The target is GCM10011489_01620, a UPF0235 protein from Mycobacteriales, or possibly one domain of it. The site of interest spans several β-strands and nearby loops, including a stretch near the N-terminus.

Target sequence: MAKKNTPRQNTPNPGTPNESGSKESGIPETMTVTVKPGSRKGPLVETAPDGTVTVYVREPATEGRANKAVGEVIARHLGVPKSRVSLIGGATARIKRFRID

Starting antibody Fv: VH: DVQLQESGPSLVKPSQTLSLTCSVTGDSVTNDEWSWIRKFPGNRLEYMGYVAIDGITSYNPSLKSRISITRDTSKNQYYLDLNSVTTEDTATYYCANWLFEYWGQGTLVTVSA VL: DIVLTQSPATLSVTPGNSVSLSCRASQSVGKFLHWYQQKSHESPRLLIKYASERASGIPSRFRGRGRGTRFRLSINSVETEDFGMYFCQQGYSDLSTFGGGTKLEIK

Folding the sequences together gives this model.
Amino acid sequence: MAKKNTPRQNTPNPGTPNESGSKESGIPETMTVTVKPGSRKGPLVETAPDGTVTVYVREPATEGRANKAVGEVIARHLGVPKSRVSLIGGATARIKRFRID
Amino acid sequence: DVQLQESGPSLVKPSQTLSLTCSVTGDSVTNDEWSWIRKFPGNRLEYMGYVAIDGITSYNPSLKSRISITRDTSKNQYYLDLNSVTTEDTATYYCANWLFEYWGQGTLVTVSA
Amino acid sequence: DIVLTQSPATLSVTPGNSVSLSCRASQSVGKFLHWYQQKSHESPRLLIKYASERASGIPSRFRGRGRGTRFRLSINSVETEDFGMYFCQQGYSDLSTFGGGTKLEIK
């Protein structure tokens, strides 16, 4: 069964149709990020010219503290409540996948 | 030391449901996203879908109405159900973690009358 | 869908020579491009992850490079155990896709 937890945001201006298929303008359904834990650069999101995303957090890579911090940084970067961002893959890996509900 | 093992029937009749099990050892099925992939005759690989850490699934649109991926955390297993199979579903089926570092051995499933 | 185009489809090589395999993505996948070897009757084996990082236990004669849409796998001084299929795979989008493969065979 396909997942069905794409959140809806109120669109303040309906005059700009978009053919892409994104549910919310500018908000992806998922993000794959490279995580740099224990970094003094954090909290920071860097997007490379080729579209790859690196997330720096100060928290160490232990016991999911970095995972929670990364989710919060992603939420702030996208301008969404942190409750909408969930880790869906890579709990113990430096490449992680998050879903935005 | 993560290991995956597919199990299930090797022969399924058309219109039936193909059901496979992936047994995971060395990690909890709740600690990662787990995938099903199949390889057709002729060496084409197709990504079928996954079950995420939180139990939510995502499926290849070409299979969406026929596919179900589930898991059982108490048995540390996850499953593939593919409904209404035809001979075109004959393939070797693999389970893998989402980064594809660990693969099962693969199981050939033939769909034949 | 992100289409991965591998070339050549077949590559014949004498052991000891070096080869380079190509994978091109229809849109940028950043560094989220992985390479697999699959020998007959075996599961795919991860060779290179994230474009250039060798997986554990992979000999140094395997090297990956590239970013964005263009990627290459080099095998320096091919050994007899290297013959088989090679696939690239993108892990960038929600649902992954695979290239059509390159068959590496003895000349």

Residues are numbered sequentially along each chain, without an antibody numbering scheme. All structures and binding changes here are predicted, not measured. The starting Fv, which has no reliable pose on the target, is the initial lead.

## Design 1

The predicted binding verdict for heavy-chain I53→V/Y59→L/W98→L: worsened. These mutations shrink side chains in CDR-H2 and CDR-H3, but neither version docks convincingly, so no lost contact can be blamed.

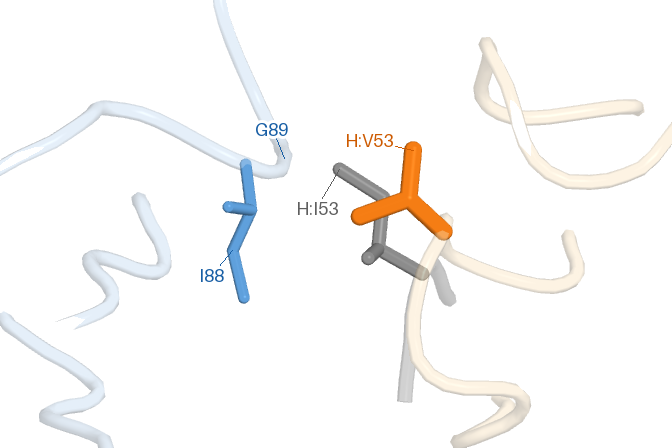
Heavy-chain I53→V near target I88 and G89, with the old binder laid onto the new pose, the old side chain gray, the new one orange and target residues blue. Dashes in these pictures mark polar contacts in a single prediction; a bond that most other predictions lack is treated as absent in the text.

## Design 2

Introducing heavy-chain D32→V/D54→E/I56→D lowers predicted affinity. One acid leaves CDR-H1, while CDR-H2 has one lengthened and another added. The pose remains too uncertain to explain the loss.

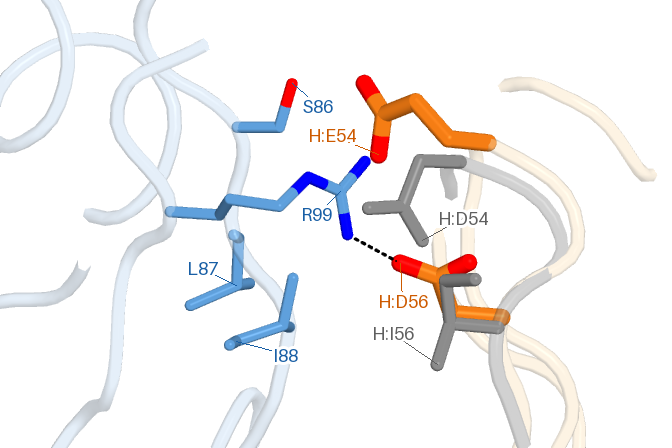
Heavy-chain D54→E/I56→D near target S86, L87, I88 and R99, with the old binder overlaid on the new pose.

## Design 3

Heavy-chain E33→D/T57→I/S58→N is modeled next, and it appears to impair binding. The CDR-H1 acid shortens and CDR-H2 loses hydroxyls, again without a trustworthy pose.

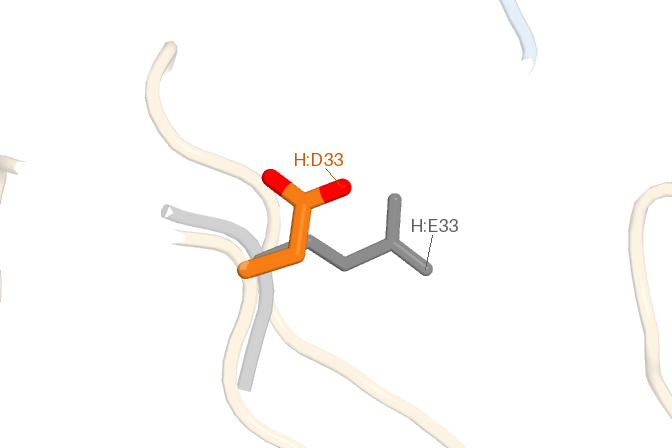
Heavy-chain E33→D, with the old binder overlaid on the new pose and no target residue close enough to draw.

## Design 4

Taken together, heavy-chain A52→M/S58→E and light-chain S28→Y are predicted to disfavor binding. Small residues in CDR-H2 and CDR-L1 grow larger, but whether they crowd the target is unknown.

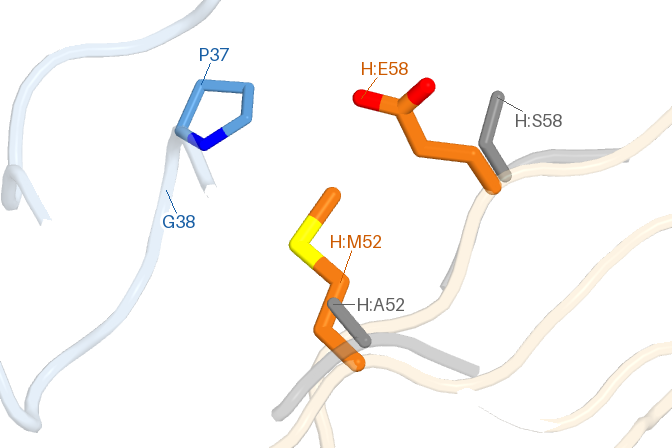
Heavy-chain A52→M/S58→E near target P37 and G38, with the old binder overlaid on the new pose.

## Design 5

For heavy-chain A52→L/Y59→W with light-chain D94→G, the computed verdict is weaker binding. CDR-H2 gains bulk and CDR-L3 loses a charge. Docking is still unresolved, and the starting Fv remains the current lead.

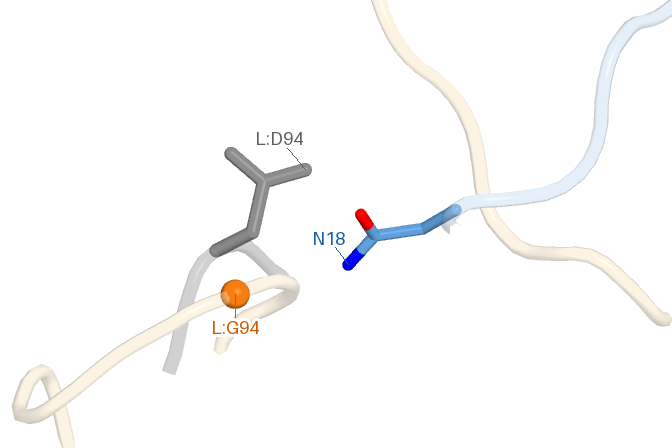
Light-chain D94→G near target N18, with the old binder overlaid on the new pose.

## Design 6

Introducing heavy-chain I56→K/T57→S raises predicted affinity, making this the current lead. A credible pose now emerges. In CDR-H2, K56 lies against target R99, while S57 makes no consistent contact. Lysine's hydrocarbon stem can pack against arginine, but their charges repel, so the contacts do not readily explain the gain.

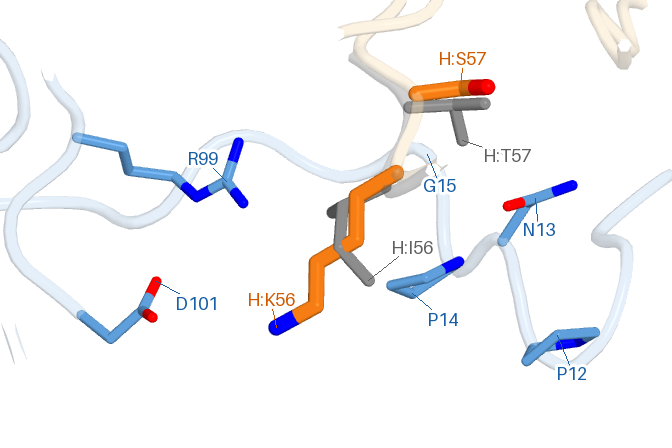
Heavy-chain I56→K/T57→S near target P14, G15, R99 and D101, with the old binder overlaid on the new pose.

## Design 7

Here the mutation is heavy-chain L99→D, which appears to enhance modeled binding and is carried forward. Neither version of this CDR-H3 residue touches the target steadily, so the effect is probably indirect.

The pose shifts, and salt bridges form from heavy-chain K56 to target D101 and from light-chain E53 to target R94. Light-chain R67 also hydrogen-bonds to target T52. These gains may outweigh the heavy-chain contacts lost at target A91 and T32.

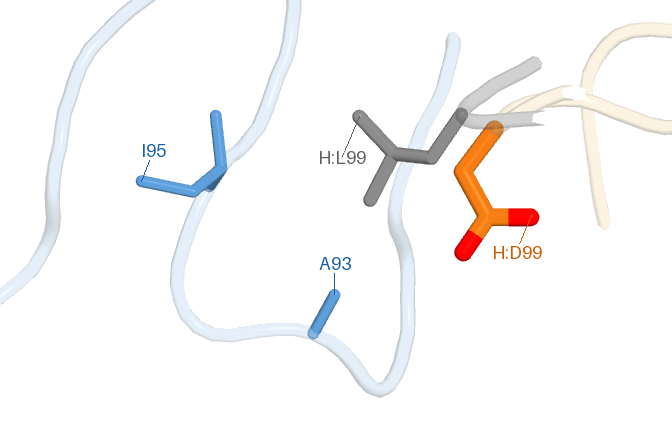
Heavy-chain L99→D near target A93 and I95.

## Design 8

On its own, heavy-chain E33→L is predicted to favor binding strongly, and it joins the current lead. The CDR-H1 glutamate lies against target G89 and forms a salt bridge with target R97. Leucine gives up that bridge but covers both target I88 and G89. As the pose adjusts, light-chain D94 gains a backbone hydrogen bond to target R97.

Burying a charge means stripping away its water, which a salt bridge does not always repay. This greasy patch plausibly suits leucine much better than an acid.

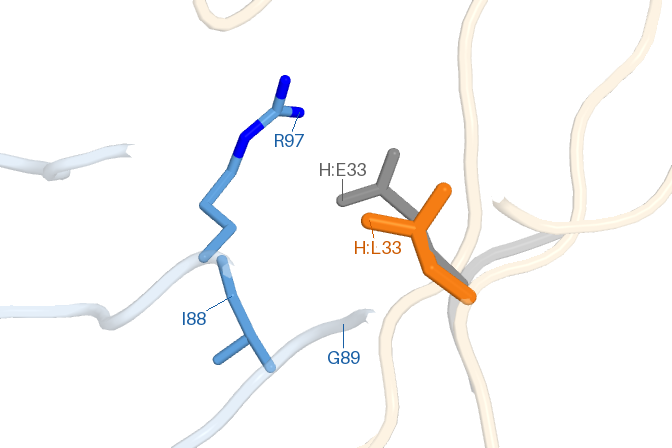
Heavy-chain E33→L near target I88, G89 and R97.

## Design 9

The predicted verdict for heavy-chain A52→V: greatly worsened. Both residues touch target I88 from CDR-H2, but with valine the pose moves. Heavy-chain L33 and I53 lose their packing on target G89, and I53 loses its backbone hydrogen bond with target I88.

The branched side chain probably wedges the loop away from the strand. Methionine and leucine here also belonged to losing designs, although other mutations accompanied them.

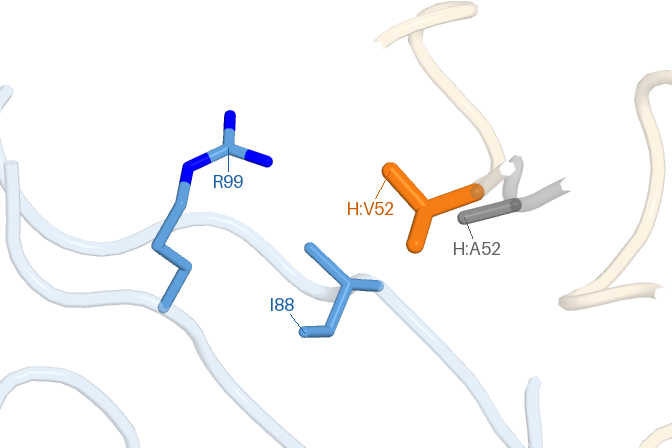
Heavy-chain A52→V near target I88 and R99.

## Design 10

Introducing heavy-chain Y59→W with light-chain G91→L/Y92→L raises predicted affinity, giving a new current lead. Heavy-chain Y59 only grazes target N18, whereas the broader tryptophan rests along target G15, T16 and P17.

In CDR-L3, light-chain G91 brushes target T32 and R97, while L91 makes a backbone hydrogen bond to R97. Light-chain L92 trades tyrosine's contacts with target G15 and T52 for a backbone hydrogen bond to target T32.

In the shifted pose, light-chain R67 packs against target D50, while heavy-chain D54 leaves target I88 and light-chain D94 loses a salt bridge with target R97. No single mutation can take the credit, and the same tryptophan appeared in the unsuccessful design 5.

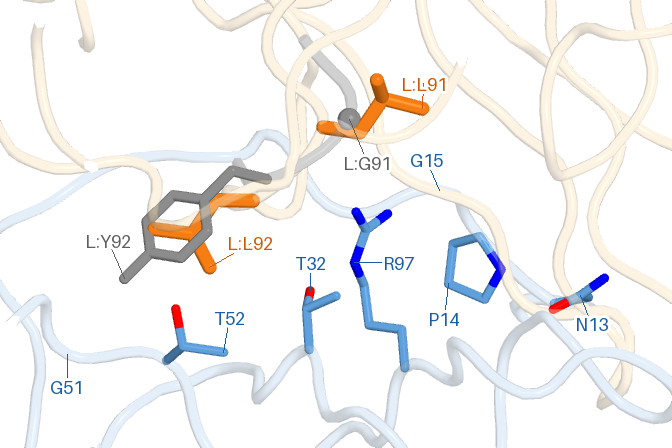
Light-chain G91→L/Y92→L near target G15, T32, T52 and R97.

## Design 11

Light-chain F32→W/L91→Y/L92→Y is modeled here, and it appears to impair binding. In CDR-L1, W32 keeps phenylalanine's contacts with target T32, T52 and I95 and adds T34. Light-chain Y91 retains the backbone bond to target R97, but Y92 exchanges the bond to target T32 for packing on T52.

The pose moves, adding contacts at target R94 and R97 but losing packing at D50 and T30. The larger rings may collectively fit less well, despite reaching new residues.

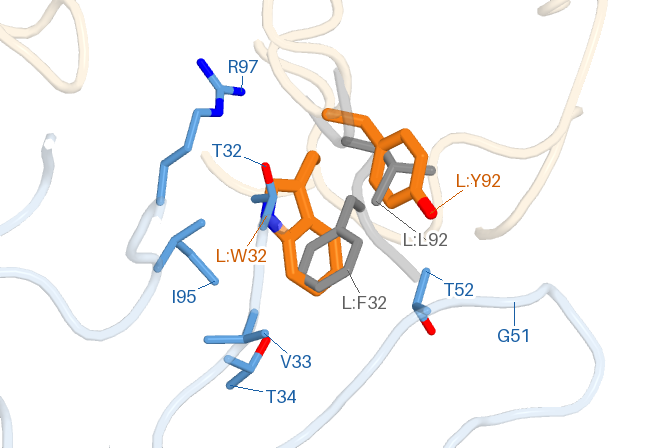
Light-chain F32→W/L92→Y near target T32, T34, T52 and I95.

## Design 12

Taken alone, light-chain Y50→K appears binding-neutral in the model, so the current lead stands. Lysine packs against target I95 from CDR-L2, as tyrosine does. Light-chain E53 loses its salt bridge with target R94, perhaps offset by new CDR-L1 contacts with target T52 and V33.

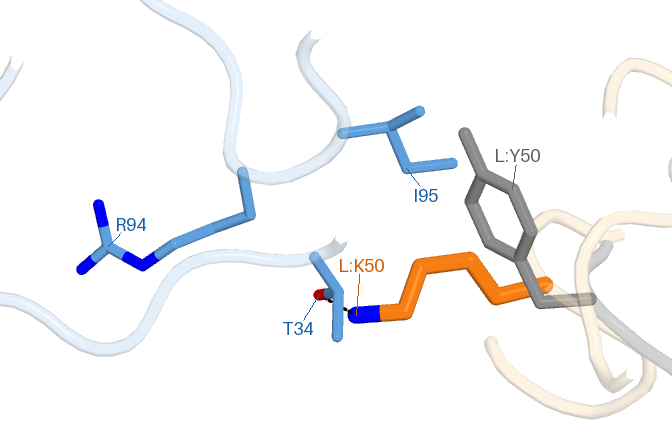
Light-chain Y50→K near target T34, R94 and I95.

## Design 13

The computed verdict for heavy-chain S57→P: steady, and it is not adopted. Serine's backbone hydrogen-bonds with that of target T16. Proline, which lacks an amide hydrogen, makes no lasting contact, and the pose shifts. That bond seems dispensable.

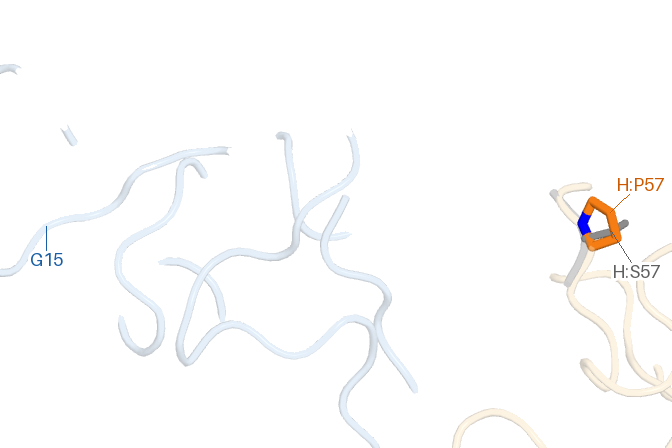
Heavy-chain S57→P near target G15.

## Design 14

Introducing light-chain S93→G leaves predicted affinity about the same, and the current lead stays. The backbone hydrogen bond to target R97 survives, suggesting that the serine side chain matters little. Gains at target I88, P14 and R97 accompany the loss of light-chain L91's bond to R97 and of packing on target D50.

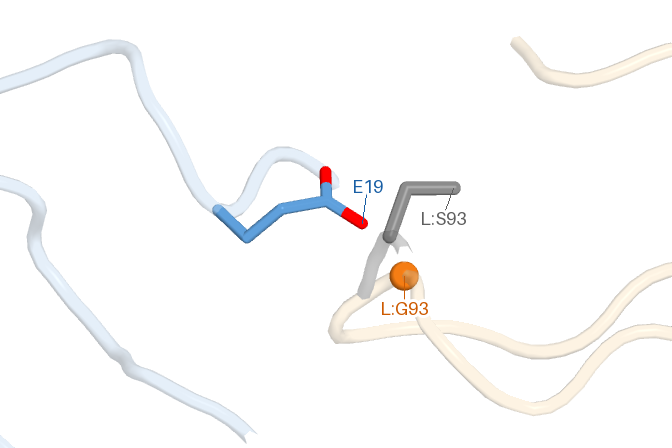
Light-chain S93→G near target E19.

## Design 15

This design models light-chain Y50→V, which appears to leave binding unaffected and is set aside. Valine still touches target I95, with small contact exchanges elsewhere. Since tyrosine, lysine and valine fare alike, some hydrocarbon surface seems sufficient here.

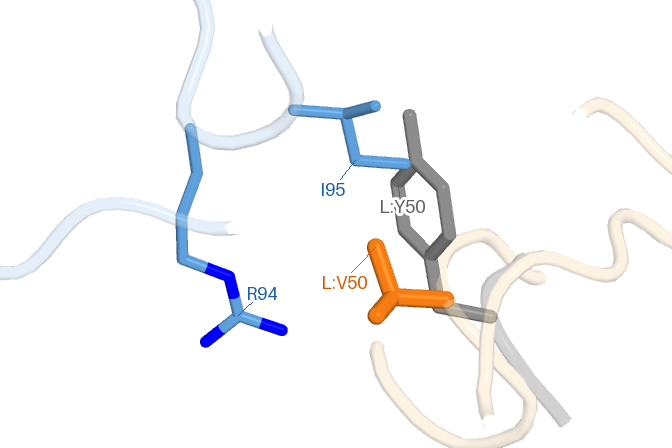
Light-chain Y50→V near target R94 and I95.

## Design 16

As a pair, heavy-chain S57→D and light-chain D94→G are predicted to be binding-neutral, leaving the current lead in place. Heavy-chain D57 bonds to the backbone of target G15 instead of T16. Light-chain G94 replaces aspartate's packing on target T30 and backbone bond to R97 with a backbone bond to T30. Both positions may be tolerant, or their effects may cancel.

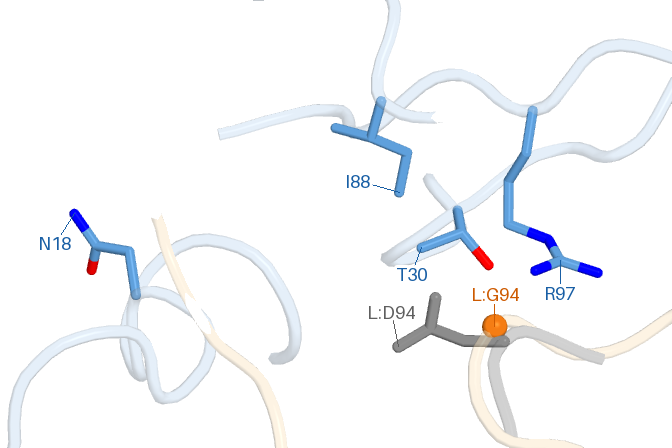
Light-chain D94→G near target N18, T30, I88 and R97.

## Design 17

For heavy-chain K56→R, the predicted verdict is steady, and lysine is retained. Arginine also lies against the like-charged target R99, and adds a salt bridge with target D101. Light-chain D94 regains its bridge with target R97, while packing on target D50 is lost. Extra salt bridges bring no clear benefit here.

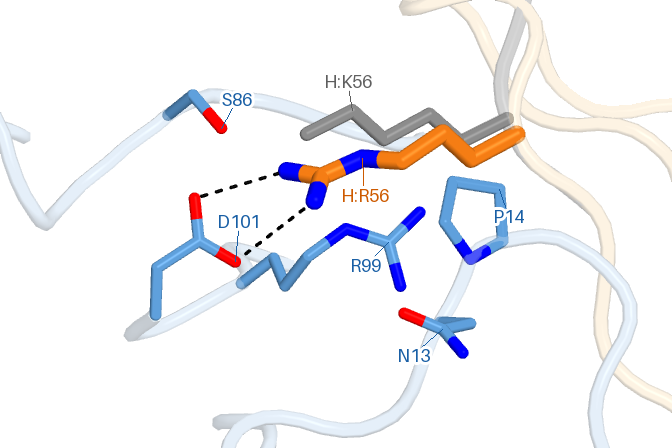
Heavy-chain K56→R near target S86, R99 and D101.

## What this target wants

The best overall is design 10, carrying heavy-chain E33→L/I56→K/T57→S/Y59→W/L99→D and light-chain G91→L/Y92→L. It has a confidently modeled interface and is predicted to bind far better than the starting Fv.

Final sequence: VH: DVQLQESGPSLVKPSQTLSLTCSVTGDSVTNDLWSWIRKFPGNRLEYMGYVAIDGKSSWNPSLKSRISITRDTSKNQYYLDLNSVTTEDTATYYCANWDFEYWGQGTLVTVSA VL: DIVLTQSPATLSVTPGNSVSLSCRASQSVGKFLHWYQQKSHESPRLLIKYASERASGIPSRFRGRGRGTRFRLSINSVETEDFGMYFCQQLLSDLSTFGGGTKLEIK

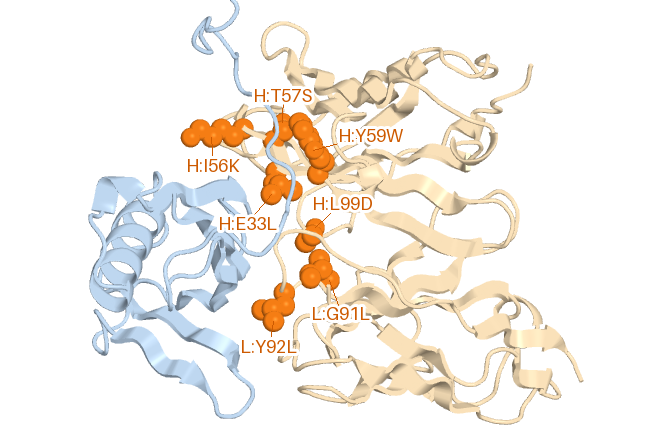
The whole final complex, with the target pale blue, the binder pale orange and side chains that differ from the start as orange spheres.

The predictions favor a close, nonpolar fit over target I88 and G89: leucine at heavy-chain 33, a small alanine at 52, and I53 close enough to pair its backbone with the target strand. Heavy-chain W98 covers target G89, G90 and I95 through R97, while heavy-chain W59 lies along target G15 through P17, though neither is tested alone. Aspartate is preferred to leucine at heavy-chain 99, apparently indirectly.

On the light chain, the favored arrangement has F32 against target T32, T52 and I95, with leucines at 91 and 92 in a loop making backbone bonds to target R97 and T32. Complementary charges complete the interface, with heavy-chain D54 meeting target R99, and light-chain E53 and R67 meeting target R94 and D50. Heavy-chain 56 accepts either lysine or arginine, and heavy-chain 57 and light-chain 50 and 93 tolerate the changes tried.

The predictions argue against added bulk at heavy-chain 52, an acid at heavy-chain 33, and enlarging light-chain 32, 91 and 92 together. They give little reason to pursue another salt bridge at the cost of close packing.